# Fitting a nanobody to a response regulator receiver domain

A glutamate on a helix, met by both side chains and backbone of a nanobody, was the most distinctive residue of this site on the target, a response regulator receiver domain-containing protein. All structures and binding effects described here were computed, and none was measured.

Target sequence: MTGSKILIVEDEADHGVELKRILERNGHKVLGPAPDCSSALEILWRERPDFAFVDTHLGSETCEAVLEECEKQDVPVIITTSMNLGTPGFIGTRSSIGKPLAEDEVNTAVLRLSA

Starting nanobody: QVQLVESGGALVQPGGSLRLSCAASGFIFRIYNMRWYRQAPGKEREWVAAIYSSDGRTTYEDSVKGRFTISRDDARNTVYLQMNSLKPEDTAVYYCAASGFEPVGDTGIYIPKKHWGQGTQVTVSS

Backbone model:
């Protein structure tokens, strides 16, 4: 019955649509998919999600702004790449869920955040 | 456990300079955003300056722009606040803060966290 409000930040349309389908099938409301950091920020400024799936790429300062805004709003994030998160040089300490995302991986991540 | 320990606070005359330090431990310093706040007697704590982990970008509250400089030394896990041209209205307890995401194991999940130091007193008095 009770679902979460989940933002998807994903520039690859096929991945975004599949993730949205998985989340909606499991009773969640999806914000996005937001294909770029500007549209993700606009969503965050209008409506605070319970969590966000964020695909970040090395060197995109726009995507770093999304993480900064999530931090400001106390929004937990699930990072869906193993790429660096915009810190120049070295970020060997961040983990991520690898793409393509399996439905069981998605459901496990959401369950951990919903508990 | 995260610890932030500020130092360098002192009594100085107007126009003087101080350098505050904040030594950090218990987290991966280079991935956290670092900020300075201050709280004057009878007032709420206010933001002063920030330095971002992603690109080293710095931002400042308007009343301190041009006088204060925030910097970080990732090798020493330390953030600094160089304060020049100090004024009586700069009198406050200065707090170091770290903010960022803490990982939940190797799950790809990150929870936002904020941590505070205990403060160091700066007094600017003629």

Numbering ran sequentially along each chain, without an antibody scheme. In the starting model, that glutamate, target Glu71, met binder Arg35, Ser99, Gly100 and Phe101. Farther along, the binder's CDR3 loop paired with the target strand from Val77 to Ile79. Each step altered the template, meaning the best design so far.

## Step 1: p.Asp106Leu + p.Gly108Tyr

The replacements p.Asp106Leu + p.Gly108Tyr were predicted to impair binding severely. In CDR3, Asp106 had grazed target Ser95, while Gly108 had made a backbone hydrogen bond with target Ile79. The variant could not be placed reliably. A large ring may have crowded the paired backbones, although losing the aspartate could also have mattered.

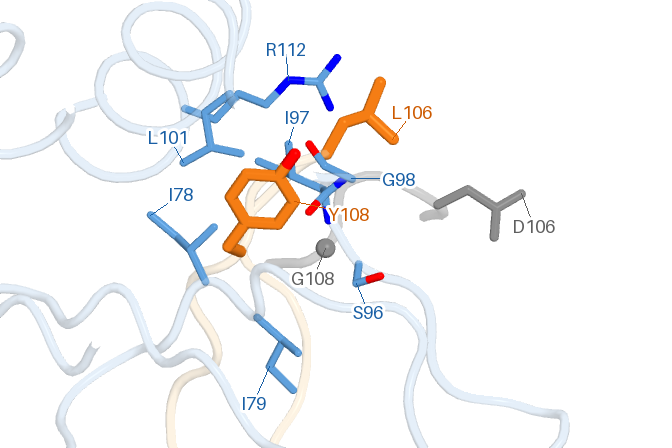
The p.Asp106Leu + p.Gly108Tyr variant is laid onto the template's pose near target Ile79 and Ile97, with old side chains gray, new ones orange and target residues blue. The close-ups each come from a single predicted structure, whose polar contacts are dashed; the text goes by what most predictions agree on, which may be fewer bonds.

## Step 2: p.Ile28Leu + p.Ile109Trp

For p.Ile28Leu + p.Ile109Trp, the predicted effect was strongly negative. Ile28 in CDR1 had lacked a consistent partner, whereas Ile109 in CDR3 had nestled against Ala109, Arg112 and Leu113 of a target helix. No convincing complex emerged, possibly because tryptophan was too bulky for that patch.

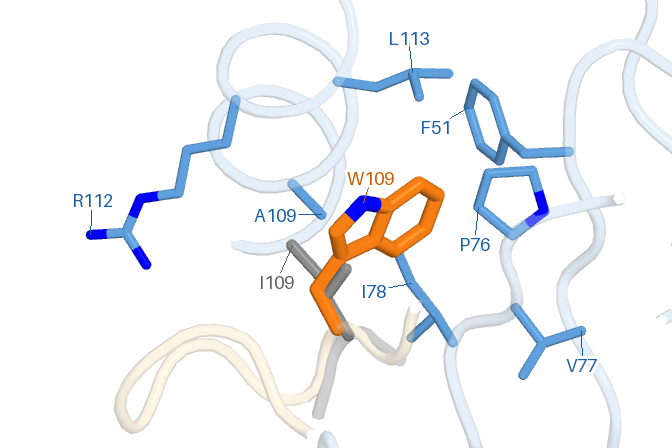
The p.Ile109Trp replacement is shown beside target Ala109, Arg112 and Leu113.

## Step 3: p.Arg35Tyr + p.Ser54Asn

The p.Arg35Tyr + p.Ser54Asn variant was far inferior by the score. Arg35 in CDR1 had formed a salt bridge with target Glu71, and Ser54 in CDR2 had brushed target Glu64, Glu68 and Pro88. The binder's placement became uncertain, perhaps because neutral tyrosine could not balance the glutamate's charge.

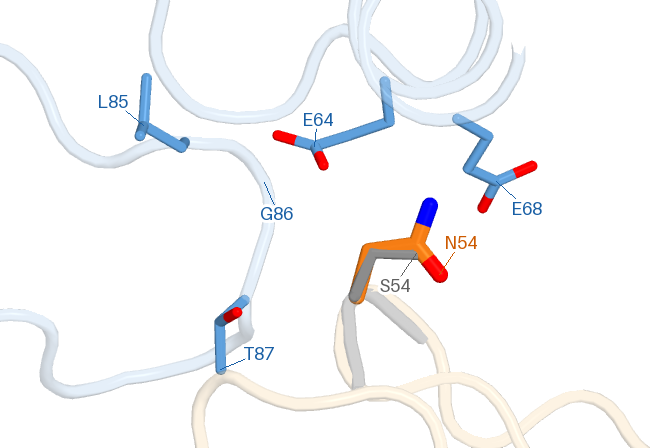
The p.Ser54Asn replacement is overlaid on the template's pose near target Glu64 and Glu68.

## Step 4: p.Phe101Pro + p.Gly105Arg

Together, p.Phe101Pro + p.Gly105Arg were expected to hurt greatly. In CDR3, Phe101 had rested against target Leu67, Cys70, Glu71 and Val77, while Gly105 had just reached target Ser95. No dependable pose remained. Both adding proline and removing glycine restrict a backbone, so either might have distorted the loop.

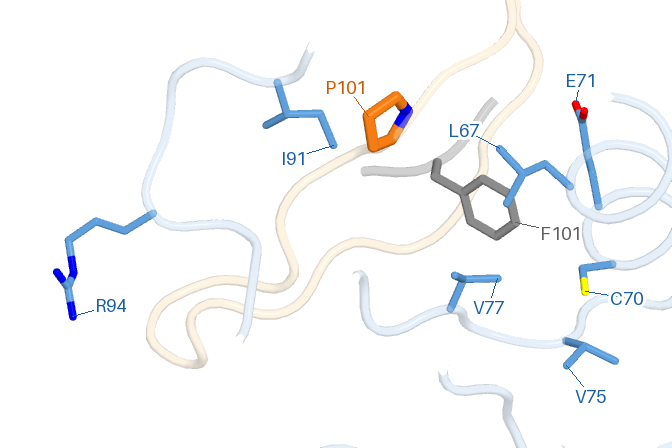
The p.Phe101Pro replacement appears among target Leu67, Cys70, Glu71 and Val77.

## Step 5: p.Ile28Met + p.Arg30Lys

The pair p.Ile28Met + p.Arg30Lys was predicted to be tolerated, with essentially no change. Neither CDR1 position engaged the target consistently before or after, which probably explained the indifference. The starting design remained the template.

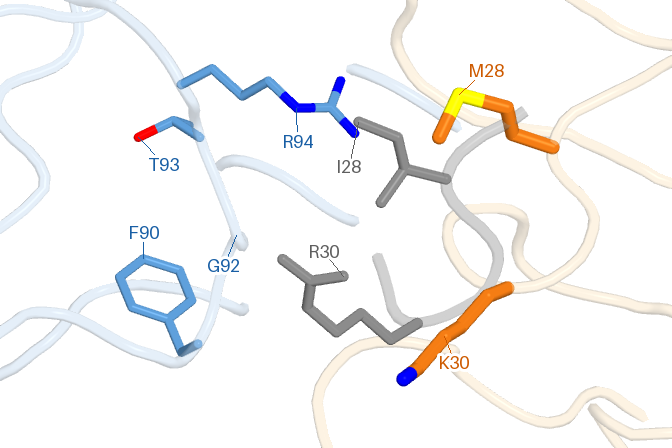
The p.Ile28Met + p.Arg30Lys replacements are drawn with target Phe90, Thr93 and Arg94.

## Step 6: p.Ser54Leu + p.Gly108Ser

Combining p.Ser54Leu + p.Gly108Ser was predicted to be highly damaging. Binder Ser54 had touched the target only lightly, while binder Gly108 had bonded to the backbone of target Ile79. As in step 1, the model found no trustworthy arrangement. Even a small side chain might have obstructed strand pairing, though the new leucine was another possible cause.

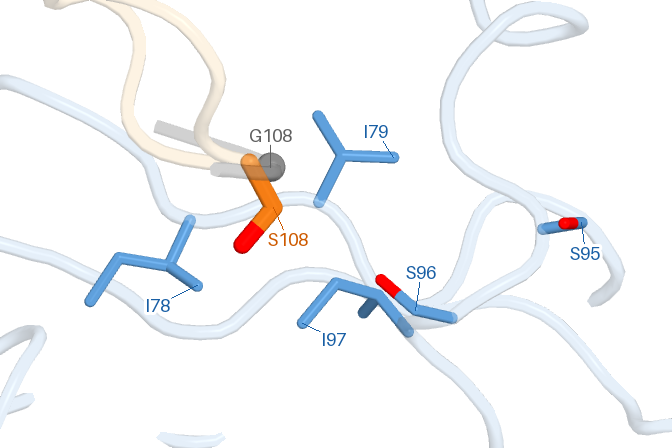
The p.Gly108Ser replacement is shown near target Ile78, Ile79 and Ser95.

## Step 7: p.Arg35His + p.Ser99Tyr

The predicted effect of p.Arg35His + p.Ser99Tyr was sharply negative. Target Glu71 had received a salt bridge from binder Arg35 and a hydrogen bond from Ser99 in CDR3. The variant had no well-defined pose. Shorter, mostly neutral histidine and bulky tyrosine plausibly suited the carboxylate less well.

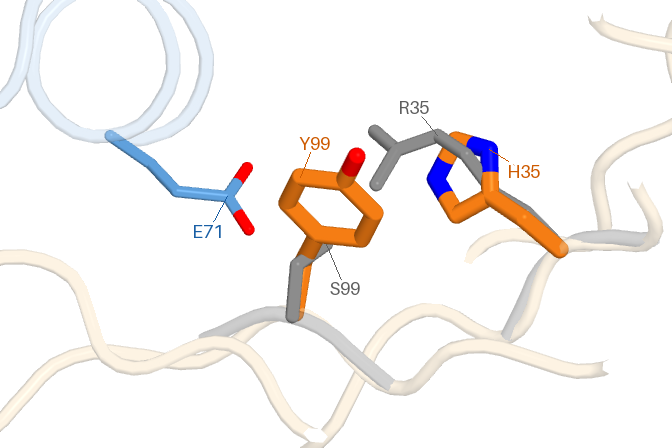
The p.Arg35His + p.Ser99Tyr variant is superimposed on the template's pose at target Glu71.

## Step 8: p.Ile28Thr + p.Thr107Ser

The changes p.Ile28Thr + p.Thr107Ser were expected to make little difference. Binder position 28 still had no regular partner. In CDR3, Ser107 skimmed target Ile97 and Arg112 just as threonine had, suggesting that the methyl group contributed little. The pair was not adopted.

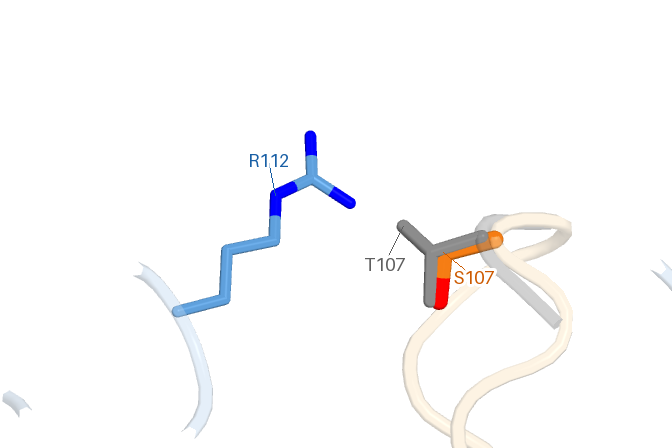
The p.Thr107Ser replacement appears beside target Arg112.

## Step 9: p.Ser53Tyr + p.Ser99Arg

By the score, p.Ser53Tyr + p.Ser99Arg was about level with the template. In CDR2, Tyr53 lightly touched target Glu64, where serine had made no lasting contact. Binder Arg99 lay against target Glu71 and replaced serine's hydrogen bond with a salt bridge, but binder Arg35 lost its own bridge there. One arginine apparently stood in for another, and the template stayed unchanged.

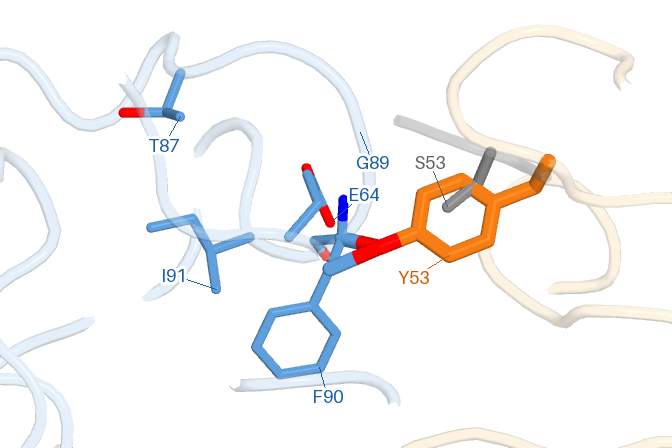
The p.Ser53Tyr replacement is drawn with target Glu64, Thr87 and Phe90.

## Step 10: p.Ile28Thr + p.Tyr110Met

The combination p.Ile28Thr + p.Tyr110Met was predicted to improve binding. In CDR3, Met110 kept tyrosine's backbone hydrogen bond with target Val77 and its packing against target Val77, Arg94 and Ser95. It gave up contact with target Ile79 and a hydrogen bond to the backbone of target Ser95. Meanwhile, target Glu71 gained a hydrogen bond from binder Asn33 and packing from binder Ser99.

Flexible methionine may have let the binder settle differently. Binder Thr28, like isoleucine, made no persistent contact, but neither replacement was tested alone. Both entered the new template.

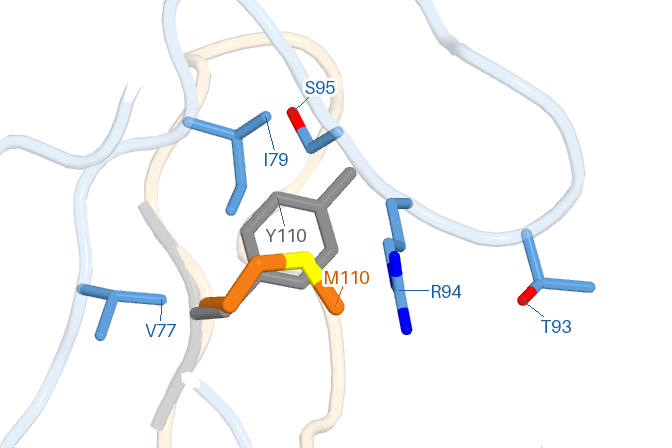
The p.Tyr110Met replacement is shown with target Val77, Ile79, Arg94 and Ser95.

## Step 11: p.Asp106Met + p.Pro112Lys

On this template, p.Asp106Met + p.Pro112Lys was expected to hurt badly. Binder Asp106 had by now leaned on target Pro88 and Phe90, and Pro112 in CDR3 had fitted against the target loop from Asp74 to Pro76. The variant lacked a credible pose. Losing proline's rigid ring might have loosened that fit, although the two effects could not be separated.

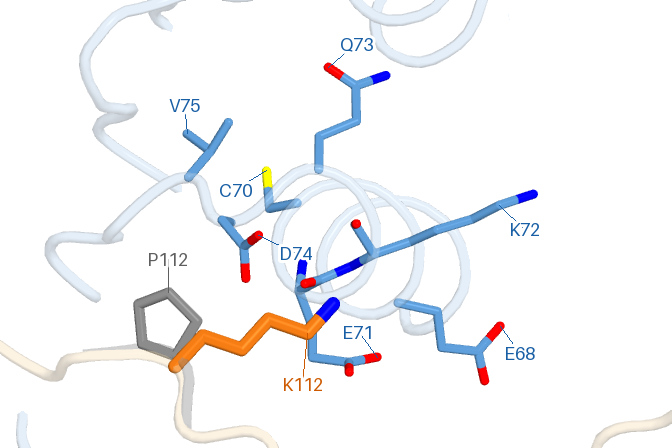
The p.Pro112Lys replacement is laid onto the template's pose near target Lys72, Asp74 and Val75.

## Step 12: p.Arg57Lys + p.Asp106Ser

With p.Arg57Lys + p.Asp106Ser, the design was far inferior by the score. Arg57 in CDR2 had formed a salt bridge with target Glu68, while binder Asp106 had contacted target Pro88 and Phe90. No reliable complex was obtained. Lysine preserved the positive charge, so arginine's reach and geometry, the aspartate, or both may have mattered.

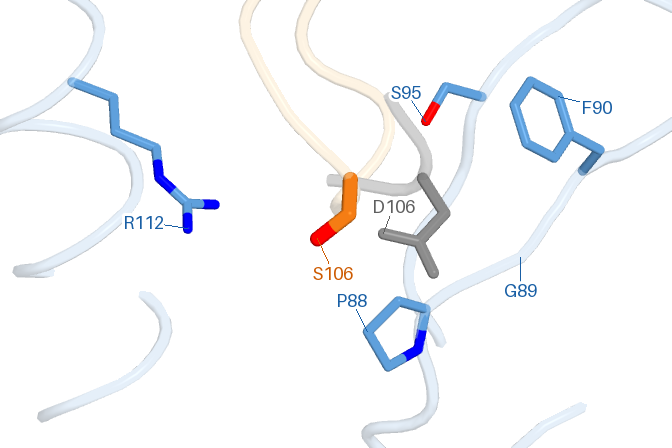
The p.Asp106Ser replacement is overlaid on the template's pose near target Pro88, Phe90 and Ser95.

## Step 13: p.Gly100Ile + p.Phe101Leu

The adjacent replacements p.Gly100Ile + p.Phe101Leu were predicted to be advantageous. In CDR3, Ile100 only grazed target Glu71, as the template's glycine had. Leu101 retained packing against target Leu67 and Glu71 but lost phenylalanine's contacts with target Cys70 and Val77.

Elsewhere, binder Asn33 gained packing against target Glu71, while binder Arg35 and framework Trp47 settled against target Lys72. Binder Ser54 and Met110 lost packing with target Glu64 and Val77, respectively, and binder Gly108 lost a backbone hydrogen bond to target Ser95. The smaller leucine and stiffer backbone may together have reseated the binder along the helix. Both replacements were carried forward.

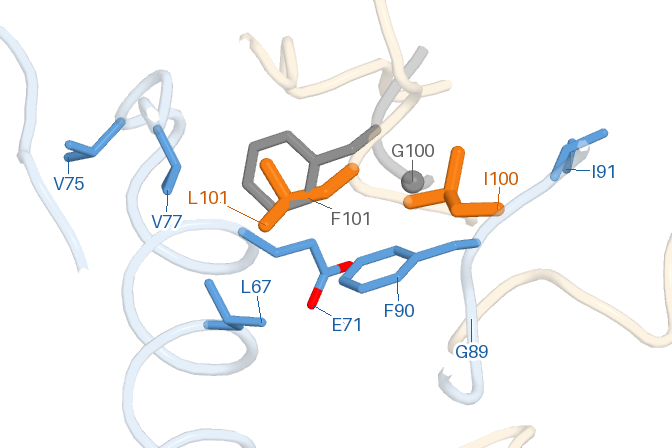
The p.Gly100Ile + p.Phe101Leu replacements appear with target Leu67, Glu71 and Val77.

## Step 14: p.Asn33Tyr + p.Arg57Ser

Introducing p.Asn33Tyr + p.Arg57Ser was predicted to impair binding greatly, and the binder took a different pose. In CDR1, Tyr33 merely brushed target Leu67 and Glu71, losing asparagine's hydrogen bond and close fit to the glutamate. Binder Ser57 hydrogen-bonded to target Thr62, in place of arginine's salt bridge with target Glu68. Weakened contacts with both glutamates probably encouraged the shift.

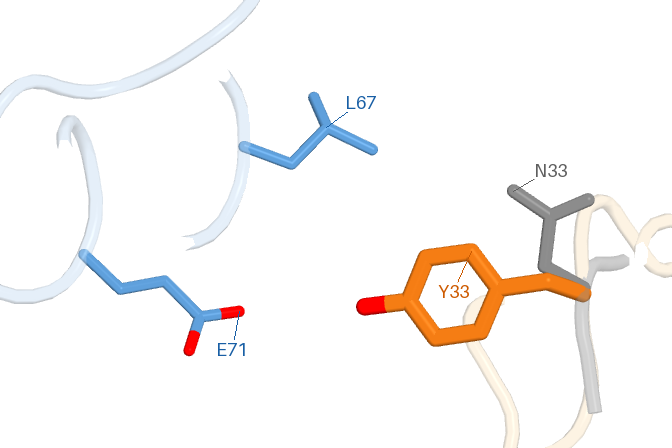
The p.Asn33Tyr replacement is shown near target Leu67 and Glu71, with the old binder laid onto the new pose.

## Step 15: p.Arg35Asn + p.Asp106Lys

A large negative effect was predicted for p.Arg35Asn + p.Asp106Lys. Binder Arg35 had bridged to target Glu71 and lain against target Lys72, while binder Asp106 had hydrogen-bonded to target Ser95 in this template. The variant could not be positioned with confidence. Removing one charge, reversing the other, or both could have been responsible.

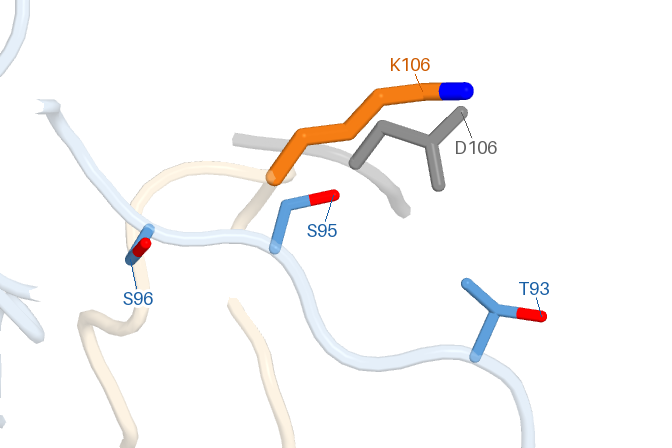
The p.Asp106Lys replacement is superimposed on the template's pose near target Thr93, Ser95 and Ser96.

## The final design: p.Ile28Thr + p.Gly100Ile + p.Phe101Leu + p.Tyr110Met

The template from step 13 was the best overall. It was far superior to the start by the score, and its interface was predicted with confidence.

Final nanobody: QVQLVESGGALVQPGGSLRLSCAASGFTFRIYNMRWYRQAPGKEREWVAAIYSSDGRTTYEDSVKGRFTISRDDARNTVYLQMNSLKPEDTAVYYCAASILEPVGDTGIMIPKKHWGQGTQVTVSS

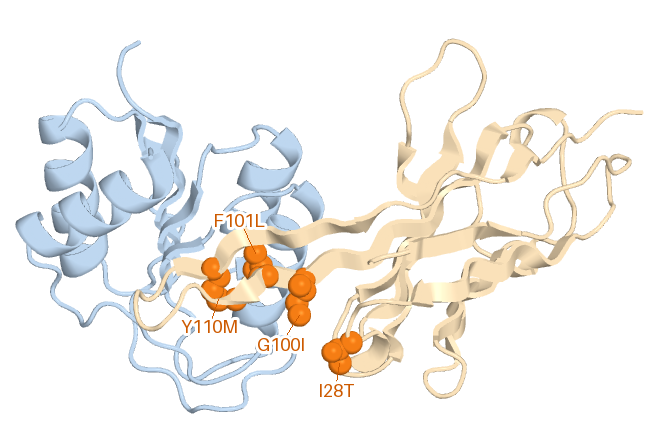
The final complex shows the target in pale blue and the binder in pale orange, with side chains that differ from the start as orange spheres.

## What the predictions favored

The predictions favored polar and positive partners for the target's helical glutamates: binder Asn33, Arg35 and Ser99 around Glu71, and binder Arg57, alongside aromatic Tyr52, at Glu68. Nearby, the binder's aliphatic Ile100 and Leu101 were preferred as a pair.

Along the target strand, the favored CDR3 paired its backbone through Gly108 and Met110, whose side chain finally rested against target Ile79. Moderately sized nonpolar residues completed the fit, with binder Ile109 against the target helix bearing Leu113, and binder Ile111 and Pro112 around target Pro76. Binder Lys114 added a salt bridge to target Asp74.

Binder positions 28, 30, 53 and 107 tolerated the changes tried, and position 99 accepted arginine. The predictions disfavored variants that replaced binder Arg35, Ser54, Arg57, Asp106, Gly108 or Pro112, or that introduced proline at 101 or large aromatics at 33, 99 or 109. Because replacements always came in pairs, these cautions applied most firmly to the combinations tested.